# Substitutions in a minibinder against an N-acetyltransferase

The target is an N-acetyltransferase: MQNEAKASKPYVRLATRKDTFELAPRLRQEDVEEVFHSSGMPPELALRFSLAVSNIAYAVVWRGQVIALFGIAGQLTWGEEGATGFPWMLASEELPLIRKSFLRECRGYVEGWLEAHDELEGYAWAENQVHIQWLRWLGFTIDPPVPFGINDQPFQRFYLRKEDHHV

The starting binder is: MSLFRNLTAEERELFDEALDEAFEEVRELLKEYSAGSSSSGREVMQEIYDIMYEFYQEFEEYFESR

This is the structural model for those sequences.
């Protein structure tokens, strides 16, 4: 009997606008609520917003379906003082099924972004624990909650500075 | 969610183009802040989300009122 691991291996490619339409109806509930509390947008517009403001964005494809989109906004400037990047990720409930493969690759993207930016920063809804656990695993520092977004819900600033980054 | 419920294909394309242009304006604000501002990321991100919320609300009001 063949091992199905080869046939089910995820891959990453550049994101397209069509990917936002594919992922939106399958966005995990925690991400749906986070985007609503941040901007009031439905999933389709939140995904398009994230893609449109990004310098670069990627799709995670598994078994013929887009199961996550991620990327980074901000100025991409090598060696310029004060550069801040704003990474983001929105995913379906299927992302944990490829956790091992994708988490390792995510660390590589974070390392690459720290070569172009002095700091990575963003805000995660405090009740989106799936999102916060991924950020902690990637090495981000998570601040205490503050009111944020259009509904003043508790969000936690996350950040990672180049000089503080270590494995 | 009623975002596209009553839009024709042509109206949807026009909305999509206008929204993408608004997103590009927000993208440029992020790039300017990222490149040299000492302002907090909290303030910038809050401003951006407020702008997008207001745009989305104006869209809903316009198309719901037709």
């Amino acid at each position: 009997m063949q091992n199905e691991a080869k046939a089910s291996k995820p891959y990453v490619r550049l994101a397209t606008r069509k990917d936002t339409f594919e992922l939106a109806p399958r966005l995990r509930q925690e991400d749906v609520e986070e985007v609503f509390h941040s901007s009031g947008m439905p999933p389709e517009l939140a995904l398009r917003f994230s893609l449109a403001v990004s310098n670069i964005a990627y799709a995670v494809v598994w078994r013929g379906q887009v199961i996550a989109l991620f990327g980074i906004a901000g100025q991409l400037t090598w060696g310029e003082e004060g550069a801040t990047g704003f990474p983001w990720m929105l995913a379906s409930e299927e992302l944990p099924l490829i956790r091992k493969s994708f988490l390792r690759e995510c660390r590589g993207y974070v390392e690459g972004w720290l070569e172009a930016h002095d700091e990575l920063e963003g805000y995660a809804w405090a009740e989106n624990q799936v999102h916060i656990q991924w950020l902690r695993w990637l090495g981000f520092t998570i601040d205490p909650p503050v009111p944020f977004g259009i509904n003043d819900q508790p969000f936690q600033r996350f950040y990672l500075r180049k000089e503080d980054h270590h494995v | 969610m009623s975002l596209f419920r009553n839009l024709t294909a042509e109206e949807r394309e026009l909305f999509d183009e206008a929204l993408d242009e608004a997103f590009e304006e927000v993208r440029e604000l992020l790039k300017e802040y990222s490149a040299g501002s000492s302002s907090s990321g909290r303030e910038v991100m809050q401003e951006i989300y407020d702008i997008m919320y207001e745009f989305y609300q104006e869209f809903e009001e316009y198309f719901e009122s037709r």

All structures and binding effects here are model predictions, and experiments might show something different.

## L19F and Y53H

We begin with L19F and Y53H, and the model finds this design more likely to bind. In the binder's first helix, L19 only grazes target L45, whereas phenylalanine lies against target R48, F49 and A52. In the second helix, H53 keeps tyrosine's contacts with target S39 and I150 and adds a hydrogen bond to the S39 backbone. Either gain may outweigh the salt bridges that binder D20 loses. This becomes the template, our best design so far.

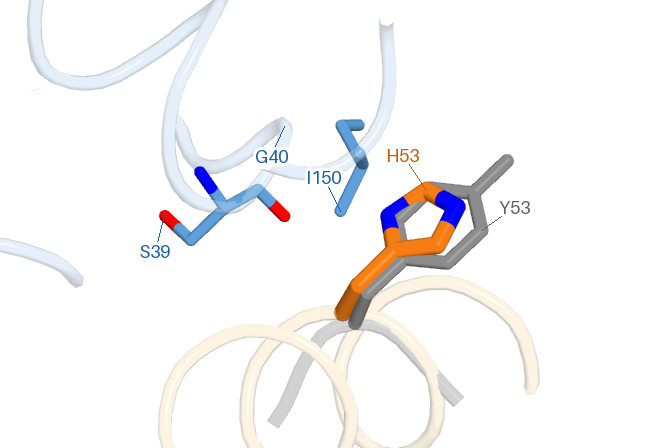
Y53H near target S39, G40 and I150, with the old side chain gray, the new one orange and target residues blue. Each close-up shows one of several predicted models, with close polar atoms joined by dashes; the text follows the consensus of the predictions, so the two can differ.

## F19V, Y49P, F55L and Y56F

With F19V, Y49P, F55L and Y56F, predicted binding becomes less likely. Valine trades the ring's broad contact for target L45, L55 lets go of target M41 and F49, and F56 loses target M41 and P42. Proline may also strain the second helix. We keep the template.

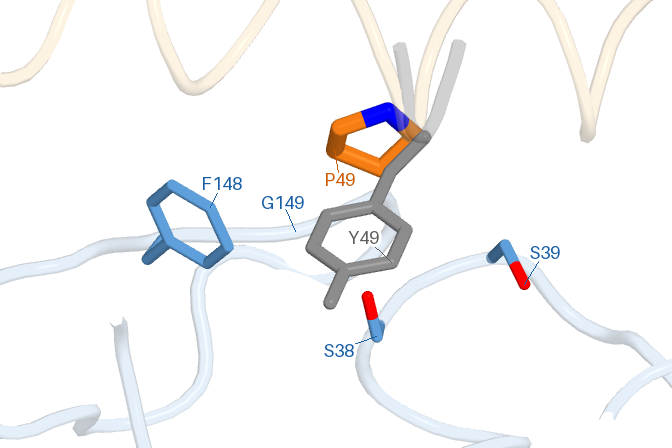
Y49P beside target S38, S39, F148 and G149.

## R42Y, Q46H and Y49T

R42Y, Q46H and Y49T leave the modelled chance of binding about the same. Like arginine, Y42 lies against target Y123, V146 and F148 and hydrogen-bonds to the P147 backbone. H46 preserves the bond to the target's G149 backbone, and T49 still reaches target S38 and F148. Similar contacts plausibly explain the similar result, and the template stays.

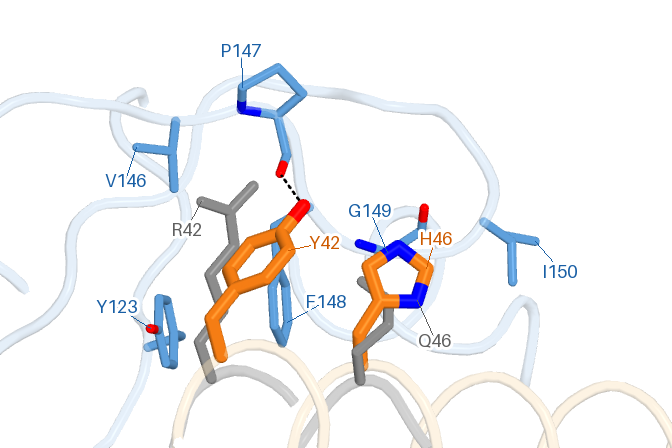
R42Y and Q46H with target Y123 and the stretch from V146 to I150.

## S2N, F19D and L30S

A design carrying S2N, F19D and L30S is far less likely to bind, by the model. It has no reliable placement, so we can only reason from the template, which we retain. There, F19 covers target R48, F49 and A52, and L30 meets target V53 and F86. Small polar replacements probably serve these largely nonpolar surfaces poorly. Binder S2 has little contact to lose.

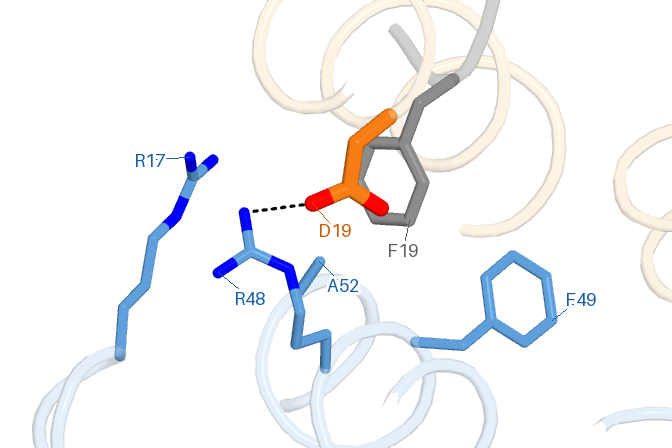
F19D with target R17, R48, F49 and A52.

## K31S, H53E and F55H

Next come K31S, H53E and F55H, which the model rates less likely to bind. Position 31 skims target Q75 either way. Glutamate loses histidine's hold on target S39 and I150, and the more polar H55 leaves target M41 and F49. Binder F19 loses its contacts too, suggesting a wider shift in the pose. The template is unchanged.

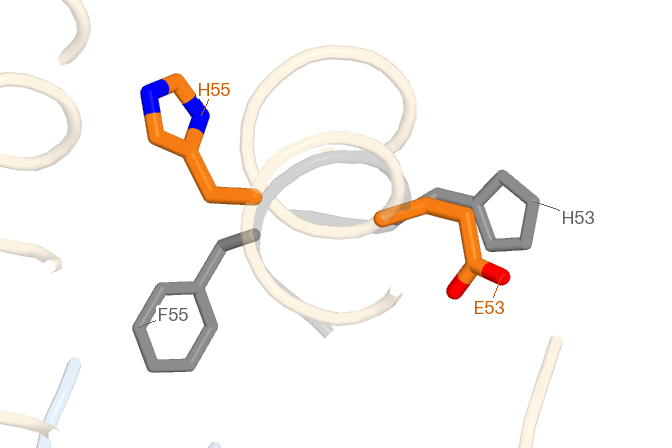
H53E and F55H, with the old binder laid onto the new pose and no target residue near enough to draw.

## F19H and F23Y

Combining F19H with F23Y lowers the predicted likelihood of binding. Y23 keeps target A52 and V53 and adds F49, but H19 only brushes the surface that phenylalanine covers. That suggests position 19 needs a hydrophobic ring, although the two substitutions are not separated. Neither is kept.

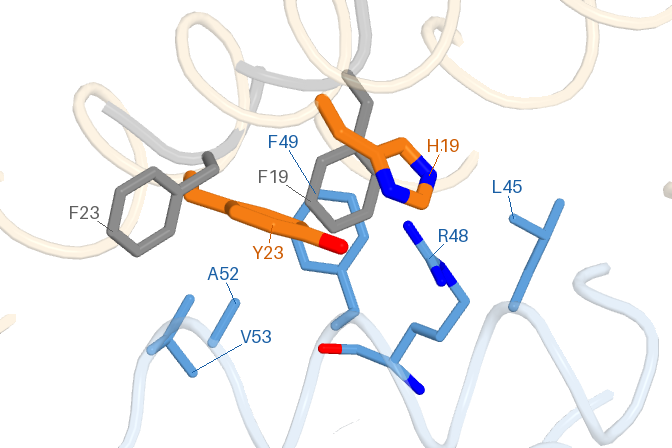
F23Y and F19H facing target L45, R48, F49, A52 and V53.

## F4L, F23L and M45L

F4L, F23L and M45L make the design more likely to bind, by the model. In the binder's opening loop, residue 4 leaves target F21 and lightly touches target E44, L45 and R48. L23 retains target A52 and V53, and binder L45 takes methionine's place against target F86, Y123 and F148. Leucine may fit that aromatic cluster well, and binder R27 and Y33 gain hydrogen bonds to target A52 and T84. We cannot divide the credit, and all three enter the template.

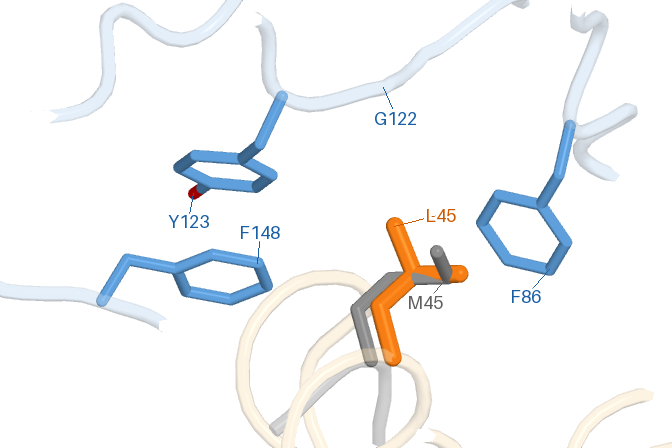
Binder M45L among target F86, G122, Y123 and F148.

## L4M, D16Y, R27F and R42Y

The model considers binding much less likely with L4M, D16Y, R27F and R42Y, and cannot place this design with confidence. Phenylalanine cannot make R27's side-chain hydrogen bond to the target's A52 backbone, and D16Y removes a negative charge near target R48. L4 has only light contacts to lose, and R42Y is tolerated in an earlier combination. The cause remains uncertain, and the template stands.

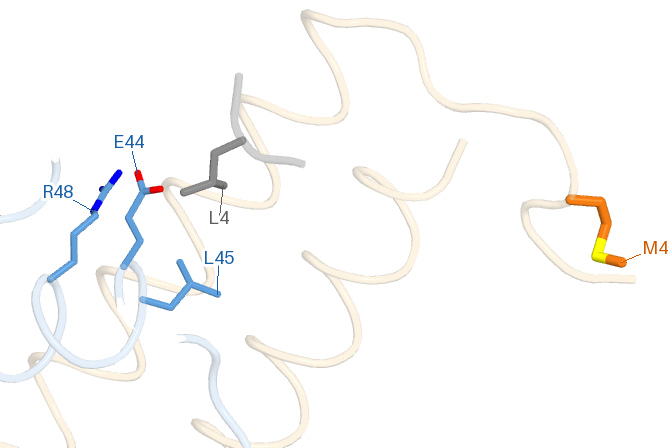
L4M near target E44, L45 and R48, with the variant laid onto the template's pose.

## F15L, R27K, S34A and F63Y

Now take F15L, R27K, S34A and F63Y: this design is more likely to bind, the model says. L15 still meets target L45, K27 and A34 give up hydrogen bonds to the backbones of target A52 and Q75, and position 63 makes no lasting contact. These changes hardly explain the gain. It may come from elsewhere, as binder R12 forms a salt bridge with target E44, and binder L4 and F19 pick up target P42 and L45, respectively. This is our new template.

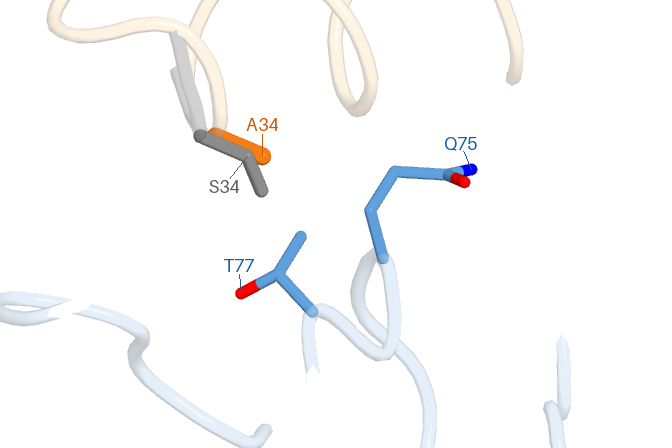
S34A next to target Q75 and T77.

## Y33V and R42N

Y33V with R42N is less likely to bind in the prediction. Valine loses the tyrosine's contact with target strand residues T84 and F86. N42 hydrogen-bonds to target Y123, but no longer reaches V146 or the P147 backbone. Both side chains may simply be too short, and we keep neither.

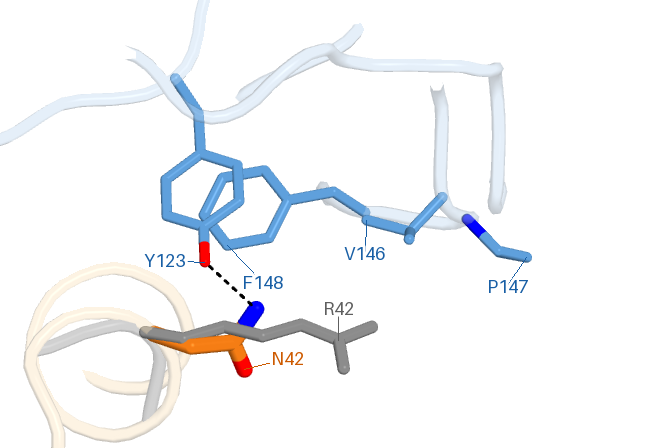
R42N with target Y123, V146, P147 and F148.

## S2P, V26S, V44Q and I48W

With S2P, V26S, V44Q and I48W, the modelled likelihood of binding falls sharply, and no dependable pose emerges. In the template, which we keep, binder V26 and I48 both rest on target F49, while S2 and V44 have little or no target contact. Tryptophan might crowd F49, or glutamine might disturb the binder's own packing, but these are guesses.

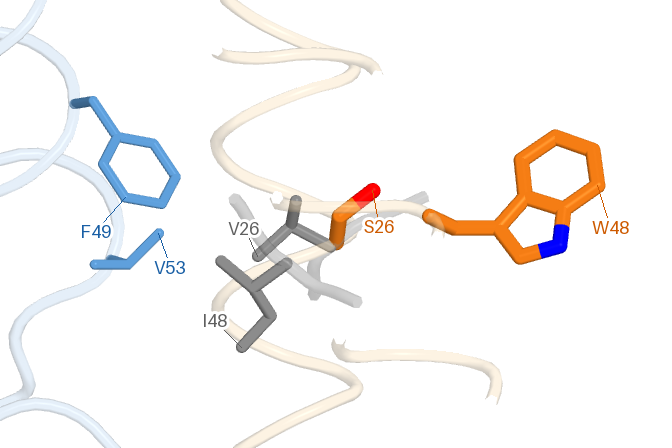
I48W and V26S near target F49 and V53, with the variant laid onto the template's pose.

## F19R, K27R and R42K

F19R, K27R and R42K yield a design that is far less likely to bind, by the model. R19 still touches target F49, but brings positive charge close to target R17 and R48, which probably repel it. K42 loses target V146 and the bond to P147. R27 regains its hydrogen bond to target A52, evidently without making up the difference. The template stays.

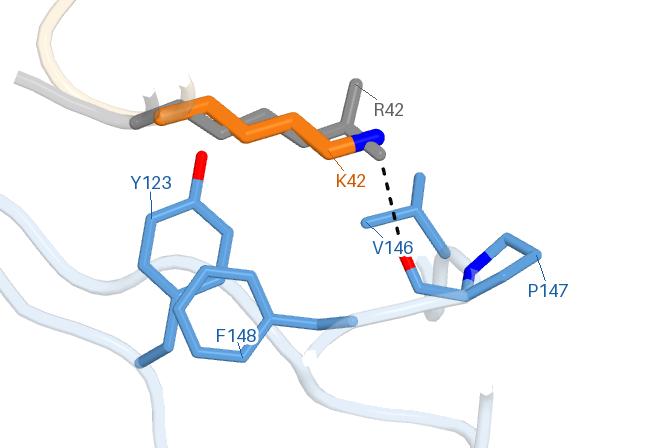
R42K alongside target Y123, V146, P147 and F148.

## K31R, R42F, Y49A and D50G

For K31R, R42F, Y49A and D50G, the model sees binding as about equally likely. R31 picks up target Q75, A49 keeps only target S39, and G50 loses a faint contact with target I150. F42 lies against target Y123 and F148 without bonding to P147, so that hydrogen bond appears dispensable, at least with a ring here. Nothing is carried forward.

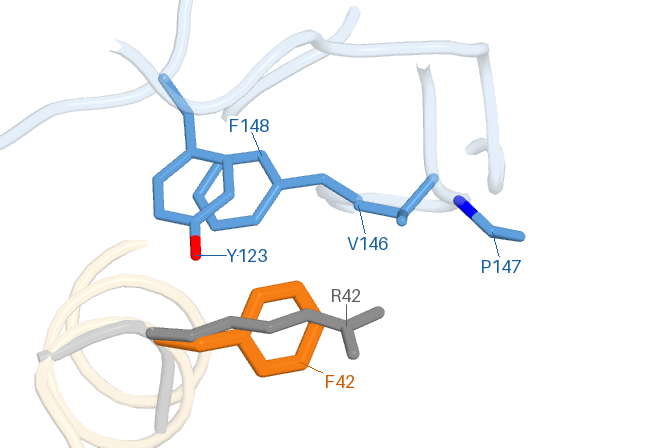
R42F with target Y123, V146, P147 and F148.

## V26S, K31R, R42F and Y49A

The predicted chance of binding barely moves with V26S, K31R, R42F and Y49A. F42 again meets target Y123 and F148, A49 touches the target only lightly, and R31 has no stable contact. Serine still rests on target F49, so V26S alone is unlikely to explain the earlier loss of a pose. We stay with the template.

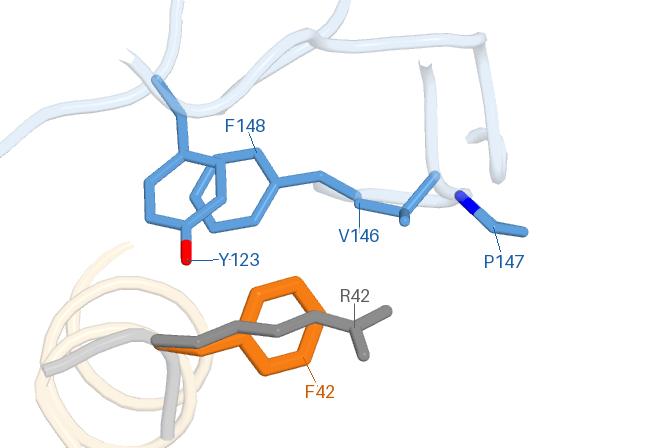
R42F shown against target Y123, V146, P147 and F148.

## F19L, L45V, F55V and Y56L

By the model, F19L, L45V, F55V and Y56L make binding far less likely. Binder V45 keeps its aromatic partners, but L19 and V55 only graze the target, and L56 loses target M41 and L45. Binder L4 and L15 also come away from target L45. Removing three rings probably uncovers too much of this hydrophobic patch, and the template holds.

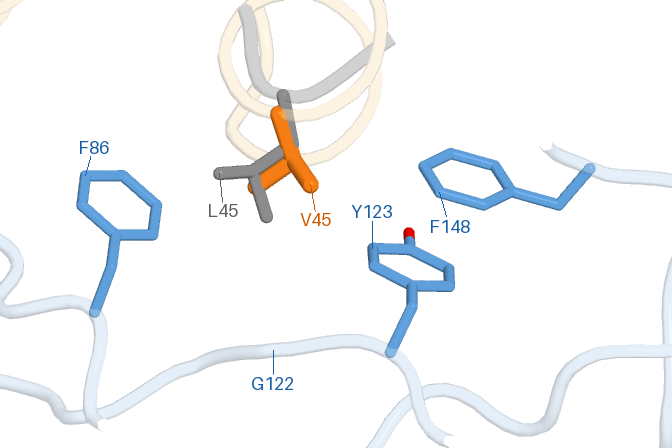
Binder L45V among target F86, G122, Y123 and F148.

## Y49A and E58D

Y49A and E58D leave the design about as likely to bind, according to the model. Position 58 has no lasting target contact either way. Alanine gives up tyrosine's packing against target S38, S39 and F148 at little apparent cost, suggesting that this ring contributes less than its contacts imply. The template is retained.

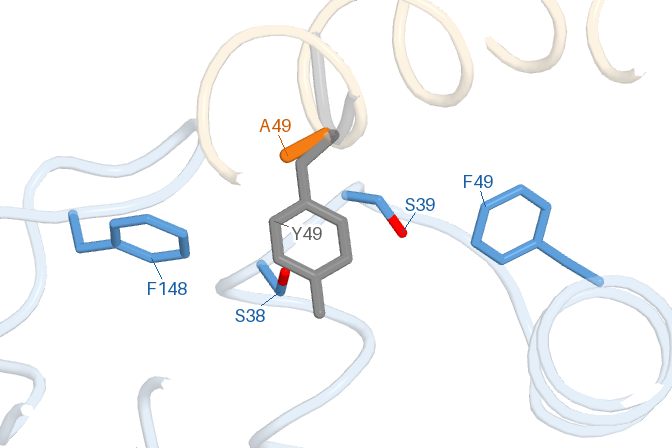
Y49A facing target S38, S39, F49 and F148.

## What this target wants from a binder

The best design carries F4L, F15L, L19F, F23L, R27K, S34A, M45L, Y53H and F63Y. It has a confidently modelled interface and is predicted to be far more likely to bind than the starting binder.

Its sequence is: MSLLRNLTAEERELLDEAFDEALEEVKELLKEYAAGSSSSGREVLQEIYDIMHEFYQEFEEYYESR

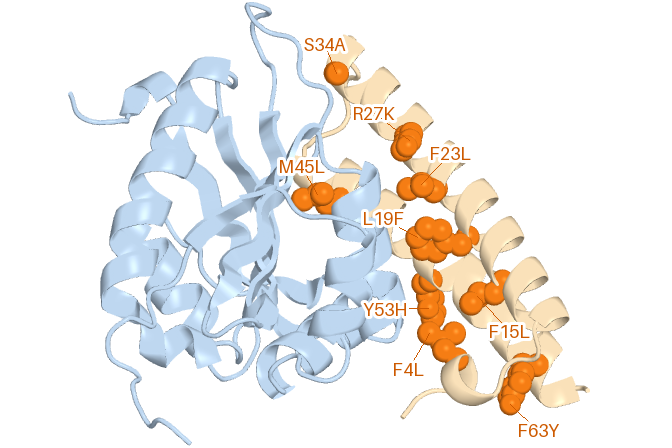
The whole final complex, with the target pale blue, the binder pale orange and side chains that differ from the start as orange spheres.

Because substitutions come in groups, the preferences at single positions are inferences. The predictions favor hydrophobic cover over target M41, P42, L45 and F49. Phenylalanine at binder position 19 is the most consistent preference, since every design replacing it does worse. Aromatic rings at binder positions 55 and 56 extend that cover, supported by L15, L23, I48 and M52.

Around target F86, Y123 and F148, the predictions favor binder L30, Y33 and L45, with arginine or an aromatic ring at position 42. Binder H53 and Q46 offer hydrogen bonds to the backbones of target S39 and G149. Binder D16 and D20 pair with target R48, and binder R12 with target E44.

Binder position 49 tolerates alanine or threonine, and position 26 can accept serine. The predictions argue against charged or smaller residues at binder position 19, asparagine or lysine at 42, proline within the second helix, and loss of the ring at 55.